# A nanobody against a Rhizobium multi-ubiquitin domain protein

The surface this nanobody covers is mostly β-strand, with an exposed proline, a leucine and some glutamines, and a helical tryptophan to one side. It belongs to a multi-ubiquitin domain-containing protein from an unclassified Rhizobium. Structures and binding effects here are all computed, and none is measured.

Target sequence: MTETGTANEHGNEKEQAMTRHLENADGQGQILIGERLSPVAYQVSVEEIDGRYQASVSLHAPRDWLLKQGFKSRATLILANGDRTDVGHDGPVDIGDNVSVILSGAPQSFDDQASLVEKFPELKLGEA

Starting nanobody: QVQLQESGGGLVQAGGSLRLSCAASGSTFSRYIMGWYRQAPGKQRELLASIYSNGVAFYADSVKDRFTISRDNAKNTVYLQINSLKPEDTAVYYCNSILFLGPFVYEEYWGQGTQVTVSS

In silico complex, binder last:
Amino acid sequence: MTETGTANEHGNEKEQAMTRHLENADGQGQILIGERLSPVAYQVSVEEIDGRYQASVSLHAPRDWLLKQGFKSRATLILANGDRTDVGHDGPVDIGDNVSVILSGAPQSFDDQASLVEKFPELKLGEA
Amino acid sequence: QVQLQESGGGLVQAGGSLRLSCAASGSTFSRYIMGWYRQAPGKQRELLASIYSNGVAFYADSVKDRFTISRDNAKNTVYLQINSLKPEDTAVYYCNSILFLGPFVYEEYWGQGTQVTVSS
Repeated sequence: MTETGTANEHGNEKEQAMTRHLENADGQGQILIGERLSPVAYQVSVEEIDGRYQASVSLHAPRDWLLKQGFKSRATLILANGDRTDVGHDGPVDIGDNVSVILSGAPQSFDDQASLVEKFPELKLGEA
Repeated sequence: QVQLQESGGGLVQAGGSLRLSCAASGSTFSRYIMGWYRQAPGKQRELLASIYSNGVAFYADSVKDRFTISRDNAKNTVYLQINSLKPEDTAVYYCNSILFLGPFVYEEYWGQGTQVTVSS
């Protein structure tokens, strides 16, 4: 009688999405904290998941700079194409946090590269 | 340490133009994001335009067809051309520079401001 209890080779592979990282790109935008708008740079990370695309935005910002702007936990990022998206940090940022903080937006899904590049013109993929 | 000095403000008639300058002293000007803000009496300071180290420019919707930002890295100077001025453009105009040197270090500097007054 052969091994029972694990379908290690194929069962585990069926439970995972086929994910492939495609590109990281830098974007130039602005962050709105309350009514104050400030220029920032952000990063776009693009994954291909089961033939579709997912883009995530993030930026690093120094804690002291964020607190000086009045940041609590969420802000609006204005992307290079002018669209607005929410970015945030888990919980409030205060004196006890790290020197640098990552603000992240929710992943956004796209069915094709054309719509992806329209949202994020800073990407190089889809040029063919 | 960076010091920013604005110039070019003054009194101008509605419909006129001004060119604001901001001279920066100090090191690596070309790596800074440069920006222009304004603050009218009783209002919050608002970002008008910024120009990134790679030369990309941003403009607030309120001024996008009337204002032009540019930079001259050889002279460590950023400019704001402001055209078709209206009385509501009356404000103190501030130059700003910001640099993030990685996740733990940033530099931000403000000028002292230059007054622009637009008469009707």

Numbering is sequential along each chain and follows no antibody scheme. Initially, the binder's CDR1, CDR2 and framework cover target Gln28 to Gln30, Leu37 and Pro39, while CDR3 reaches Pro62, Trp65, Val99 and Ser100. Each candidate is compared with the working design, the best so far.

## P103A/Y106F

In CDR3, Pro103 makes a backbone hydrogen bond to target Ser100, and Tyr106 lies against target Pro62 and Trp65. Substituting both is predicted to boost binding, and the pair enters the working design.

Ala103 keeps the hydrogen bond and also touches target His60, while Phe106 retains the tyrosine's partners. Removing the proline may let the loop settle, and a hydroxyl may be unnecessary against those nonpolar rings, but neither substitution can be credited alone.

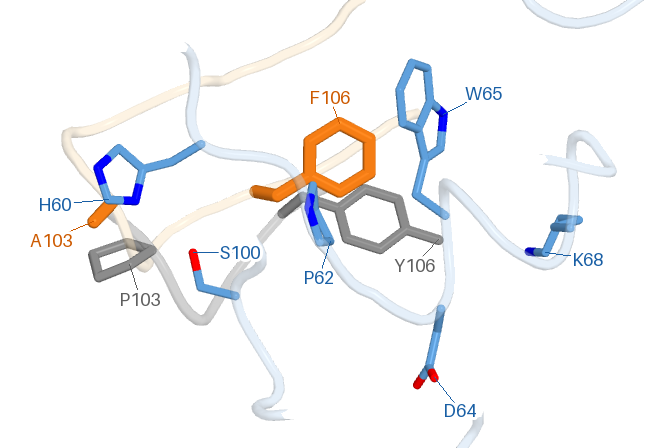
P103A/Y106F near target His60, Pro62, Trp65 and Ser100, with old side chains gray, new ones orange and target residues blue. In every panel, a dashed line is a polar contact in that particular model; the text counts only contacts that most of the models share.

## Y52P/F58S

Tyr52 in CDR2 contacts target Gln28 and Pro39 and hydrogen-bonds to Gln30 and the Gly29 backbone. Phe58, also in CDR2, covers target Gln30 and Leu37. This candidate is much less likely to bind, by the model, and has no reliable placement. Losing both aromatic rings probably strips away much of CDR2's contact surface, and proline may also distort the loop.

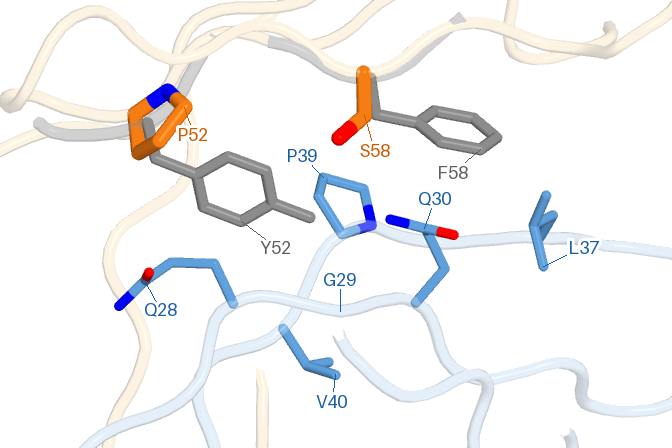
Y52P/F58S laid onto the earlier pose, near target Gln28, Gln30, Leu37 and Pro39.

## I98F

Ile98 in CDR3, initially against target Trp65, touches Pro39 in the working design. With phenylalanine here, predicted affinity is far lower and the binding position becomes uncertain. The ring is probably too bulky for the space.

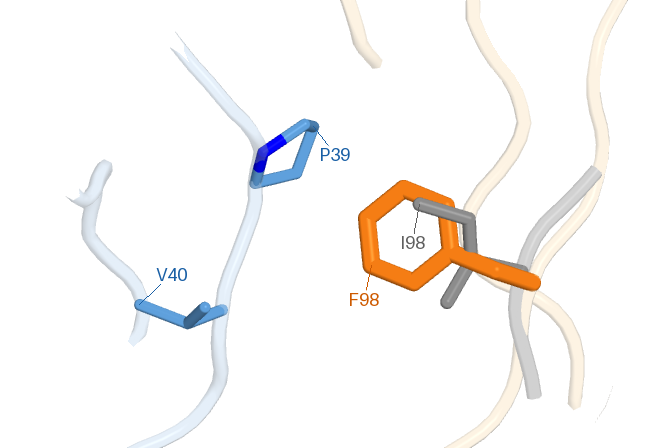
I98F beside target Pro39 and Val40.

## I98L

Leucine replaces the same isoleucine against target Pro39. Predicted affinity is essentially unchanged, and the working design keeps Ile98. Leu98 preserves the proline contact, suggesting that aliphatic size matters more here than branching.

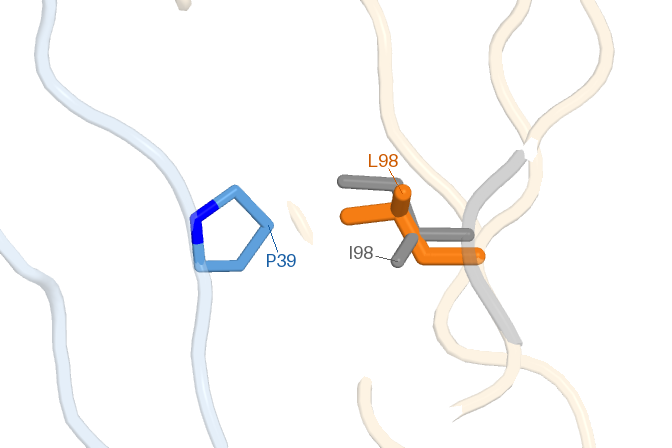
I98L beside target Pro39.

## I33K

Ile33 in CDR1 also rests against target Pro39. Lysine is expected to reduce affinity sharply, and no dependable complex emerges. A likely reason is that a long, charged side chain fits poorly where a compact hydrophobic one meets the proline.

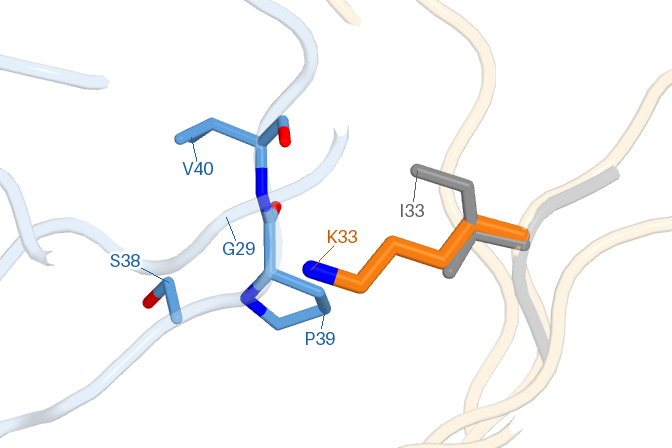
I33K laid onto the earlier pose, near target Ser38, Pro39 and Val40.

## S50I

Ser50 is a small CDR2 residue touching target Pro39. The isoleucine candidate underperforms badly in silico and cannot be placed with confidence. Although proline generally suits hydrophobic partners, there may be too little room for one here.

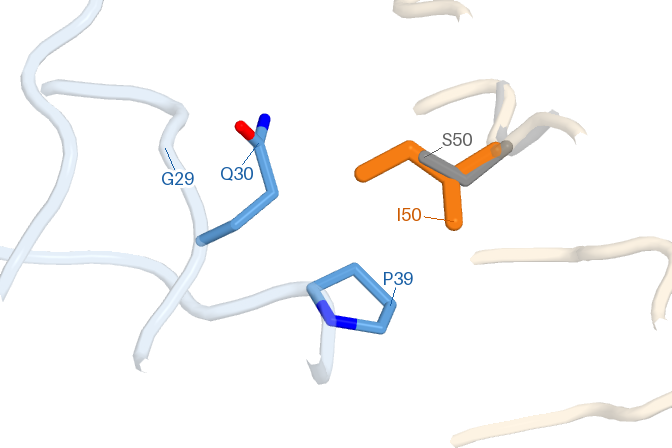
S50I laid onto the earlier pose, near target Gly29, Gln30 and Pro39.

## Y52I

Here Tyr52, which spans target Gln28 to Gln30 and Pro39, changes alone. Isoleucine is predicted to diminish binding greatly, leaving the orientation unresolved. Its side chain has neither a flat ring nor a hydrogen-bonding group, and either loss could matter.

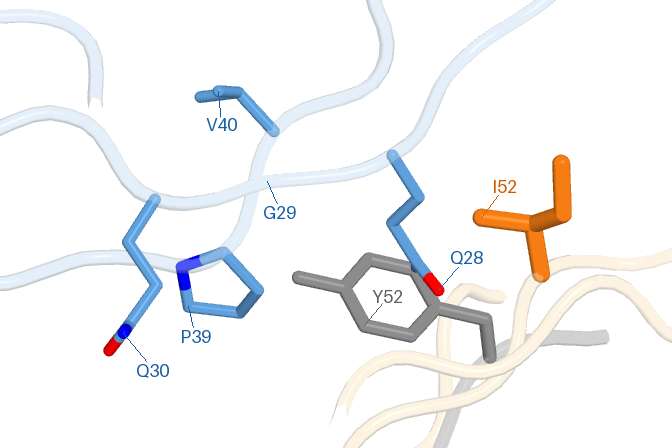
Y52I near target Gln28, Gly29, Gln30 and Pro39.

## I33F

Phenylalanine takes the place of Ile33 against target Pro39. Predicted affinity falls steeply, with no trustworthy pose. Taken with lysine, this suggests that the site needs a particular shape as well as nonpolar character.

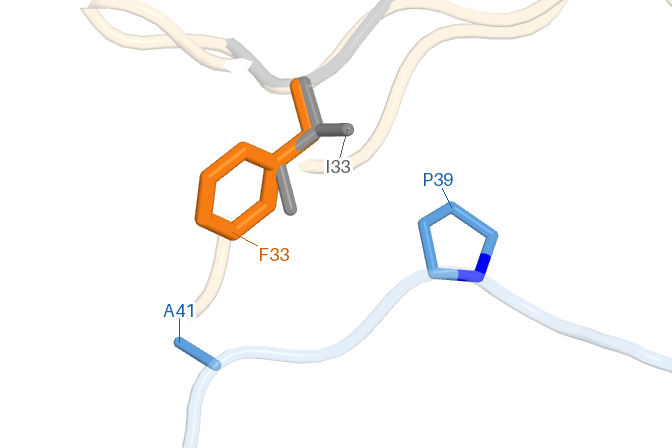
I33F laid onto the earlier pose, near target Pro39 and Ala41.

## Y52N

Asparagine replaces Tyr52, the hydrogen-bond partner of target Gly29 and Gln30. By the model, the candidate is far less likely to bind, and its position is ill defined. The amide can form hydrogen bonds, but is probably too short to reach these partners while covering Pro39.

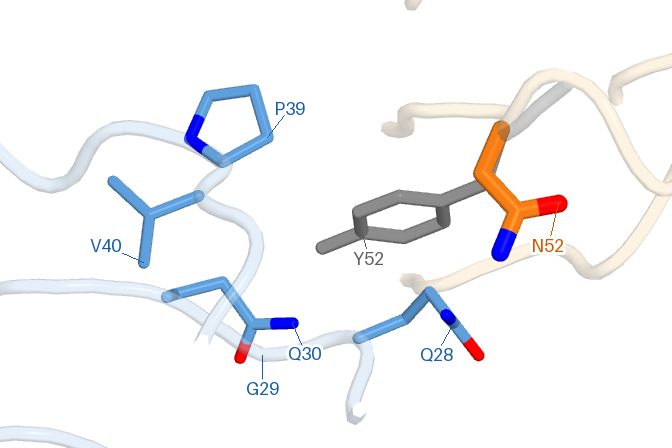
Y52N laid onto the earlier pose, near target Gln28, Gly29, Gln30 and Pro39.

## M34F/F58V

Met34 in CDR1 has no consistent target contact, whereas Phe58 covers target Gln30 and Leu37. Together the substitutions are expected to reduce affinity greatly, and the model settles on no convincing arrangement. Valine may cover too little of the leucine, or Phe34 may disturb the nanobody's core; the pairing cannot separate these effects.

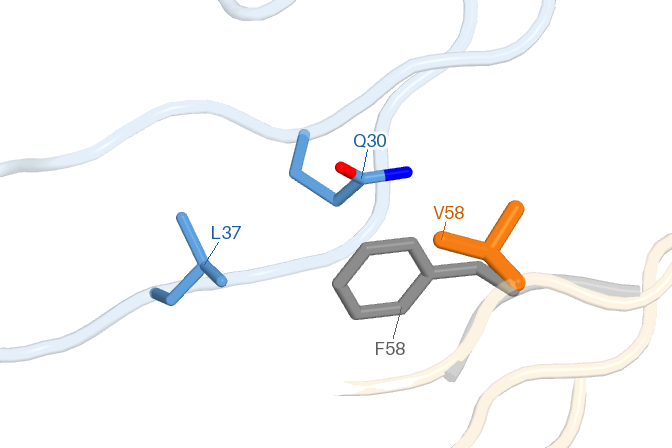
F58V laid onto the earlier pose, beside target Gln30 and Leu37.

## Y52L

Leucine now stands in for Tyr52 between target Pro39 and the Gln28 to Gln30 segment. It underperforms heavily in silico, without a credible docking position. The replacements tried here together suggest that this site needs tyrosine's combination of ring, reach and hydroxyl.

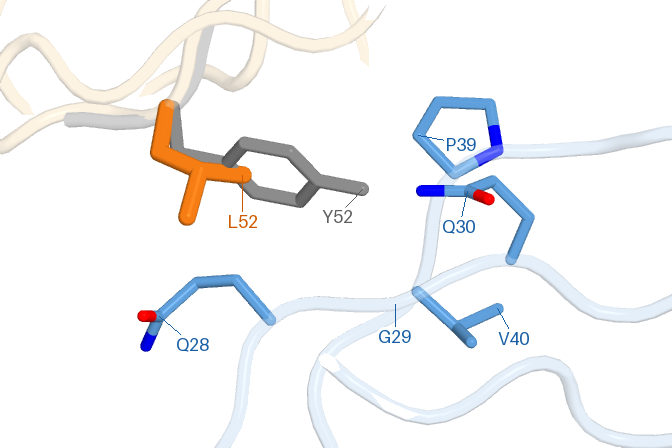
Y52L laid onto the earlier pose, near target Gln28, Gly29, Gln30 and Pro39.

## F100H

The binder's Phe100, in CDR3, began against target Pro62 and Trp65 but touches Val40 in the working design. Histidine is expected to enhance affinity and is carried forward.

His100 keeps the Val40 contact, adds target Ala41, and hydrogen-bonds to the backbones of Ala41 and His60. The imidazole probably suits this spot because it offers a flat ring along with nitrogens that can satisfy exposed main-chain groups.

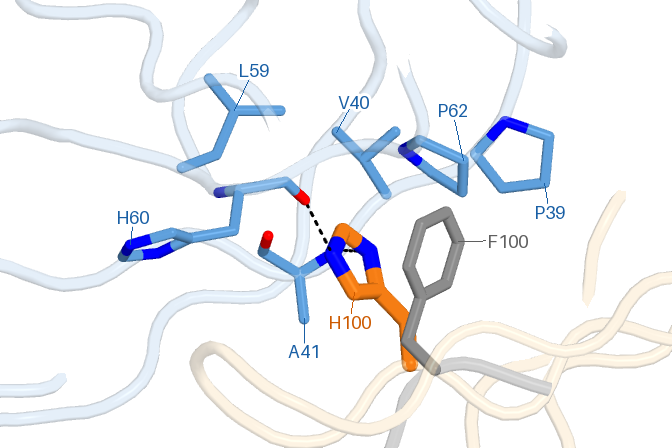
F100H near target Val40, Ala41 and His60.

## I33G/F106L

Ile33 now touches target Val40 as well as Pro39, and Phe106 lies against target Pro62 and Trp65. With both substituted, predicted affinity is much lower and the complex is poorly determined. Glycine may leave a cavity beside the proline, and leucine gives up aromatic contact with the tryptophan; either could be responsible.

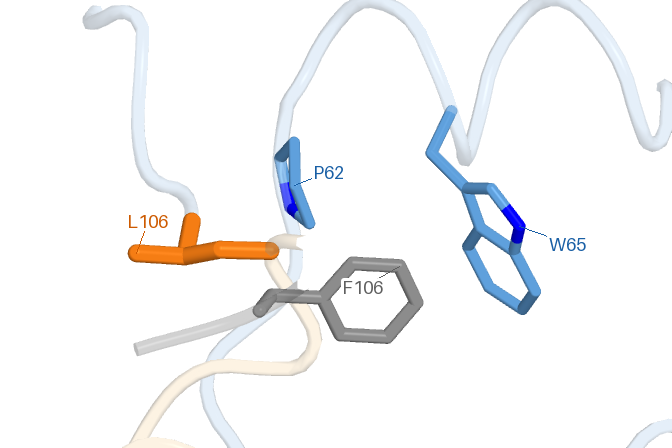
F106L laid onto the earlier pose, beside target Pro62 and Trp65.

## S50D

Aspartate replaces Ser50 next to target Pro39. The substitution is predicted to diminish binding severely, and the nanobody's location becomes doubtful. Both aspartate and isoleucine are larger than serine, so crowding could explain both results, with charge burial a possible extra cost here.

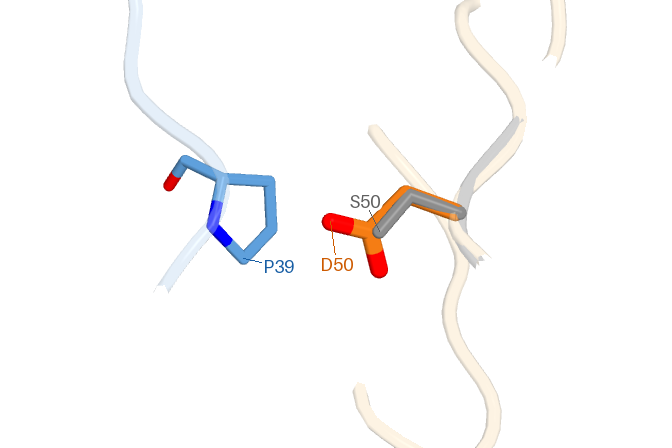
S50D laid onto the earlier pose, beside target Pro39.

## H100F/F104V

His100 touches target Val40 and Ala41 and bonds to the Ala41 and His60 backbones. Phe104 in CDR3 has no persistent target contact at this stage. The candidate underperforms in silico, so the working design keeps both residues.

Phe100 retains only the Val40 contact, and Val104 finds no regular partner. The lost hydrogen bonds are the likely cause, in line with F100H alone, though F104V may contribute.

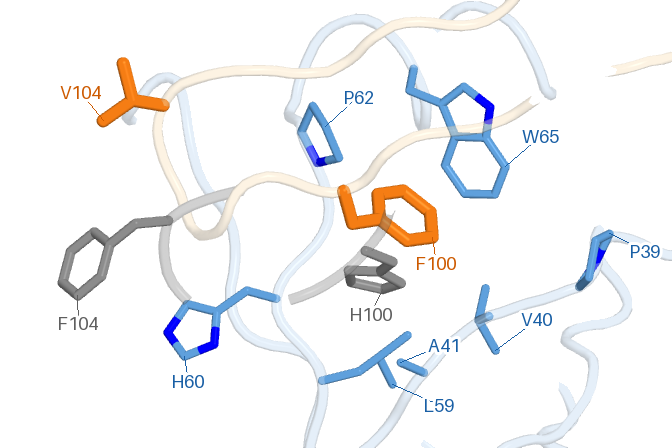
H100F/F104V near target Val40, Ala41, His60 and Pro62.

## F58W

Phe58, over target Gln30 and Leu37, becomes tryptophan. Predicted affinity is higher, and the substitution joins the working design.

Trp58 keeps both contacts and adds a hydrogen bond to Gln30, plausibly because indole combines a broad face with an NH donor. In the framework, Tyr37 gains a hydrogen bond to target Arg36, and Gln44 touches and bonds to target Glu35. Meanwhile His100 loses its bond to target His60, Ala103 its side-on contact with that histidine, and Phe106 its contact with target Pro62. The benefit may therefore partly reflect a wider shift of the interface.

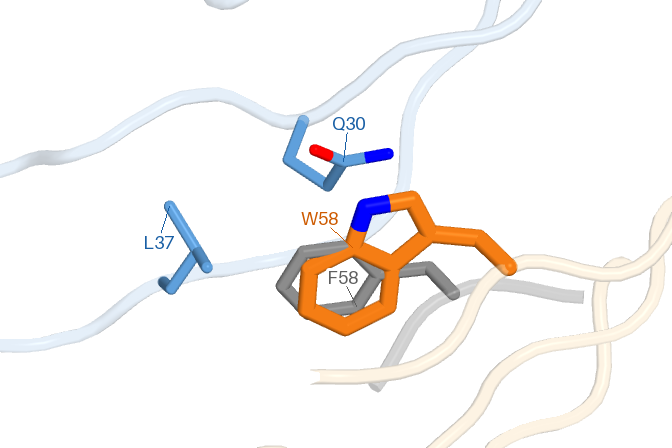
F58W beside target Gln30 and Leu37.

## The resulting design

The best design carries F58W/F100H/P103A/Y106F. It is much more likely to bind than the starting nanobody, by the model, and its interface is predicted with confidence.

Final nanobody: QVQLQESGGGLVQAGGSLRLSCAASGSTFSRYIMGWYRQAPGKQRELLASIYSNGVAWYADSVKDRFTISRDNAKNTVYLQINSLKPEDTAVYYCNSILHLGAFVFEEYWGQGTQVTVSS

In this complex, the backbones of Ala103 and Val105 hydrogen-bond to the backbone of target His60. Val105 also meets target Pro62 and Trp65, while Glu108 forms a salt bridge with target Arg36 and a hydrogen bond to Trp65.

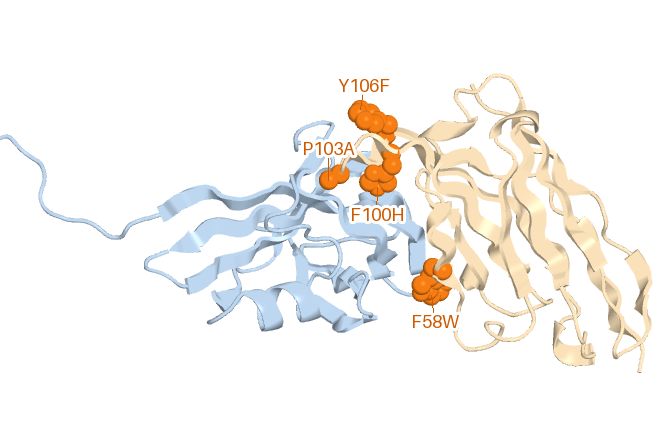
The whole final complex, with the target pale blue, the binder pale orange and side chains that differ from the start as orange spheres.

## What this target wants

The predictions favor a close fit around target Pro39: isoleucine at binder position 33, a small serine at 50, and isoleucine or leucine at 98. They also favor rings that can hydrogen-bond, with Tyr52 at target Gly29 and Gln30, Trp58 across target Gln30 and Leu37, and His100 at the target Ala41 backbone. Ala103 and Phe106 are supported only as a pair.

The changes to avoid, on these predictions, are extra bulk or charge beside Pro39 and any of the tested replacements for Tyr52. Shrinking positions 33, 58 or 106 also looks risky, although those substitutions were only tried alongside others.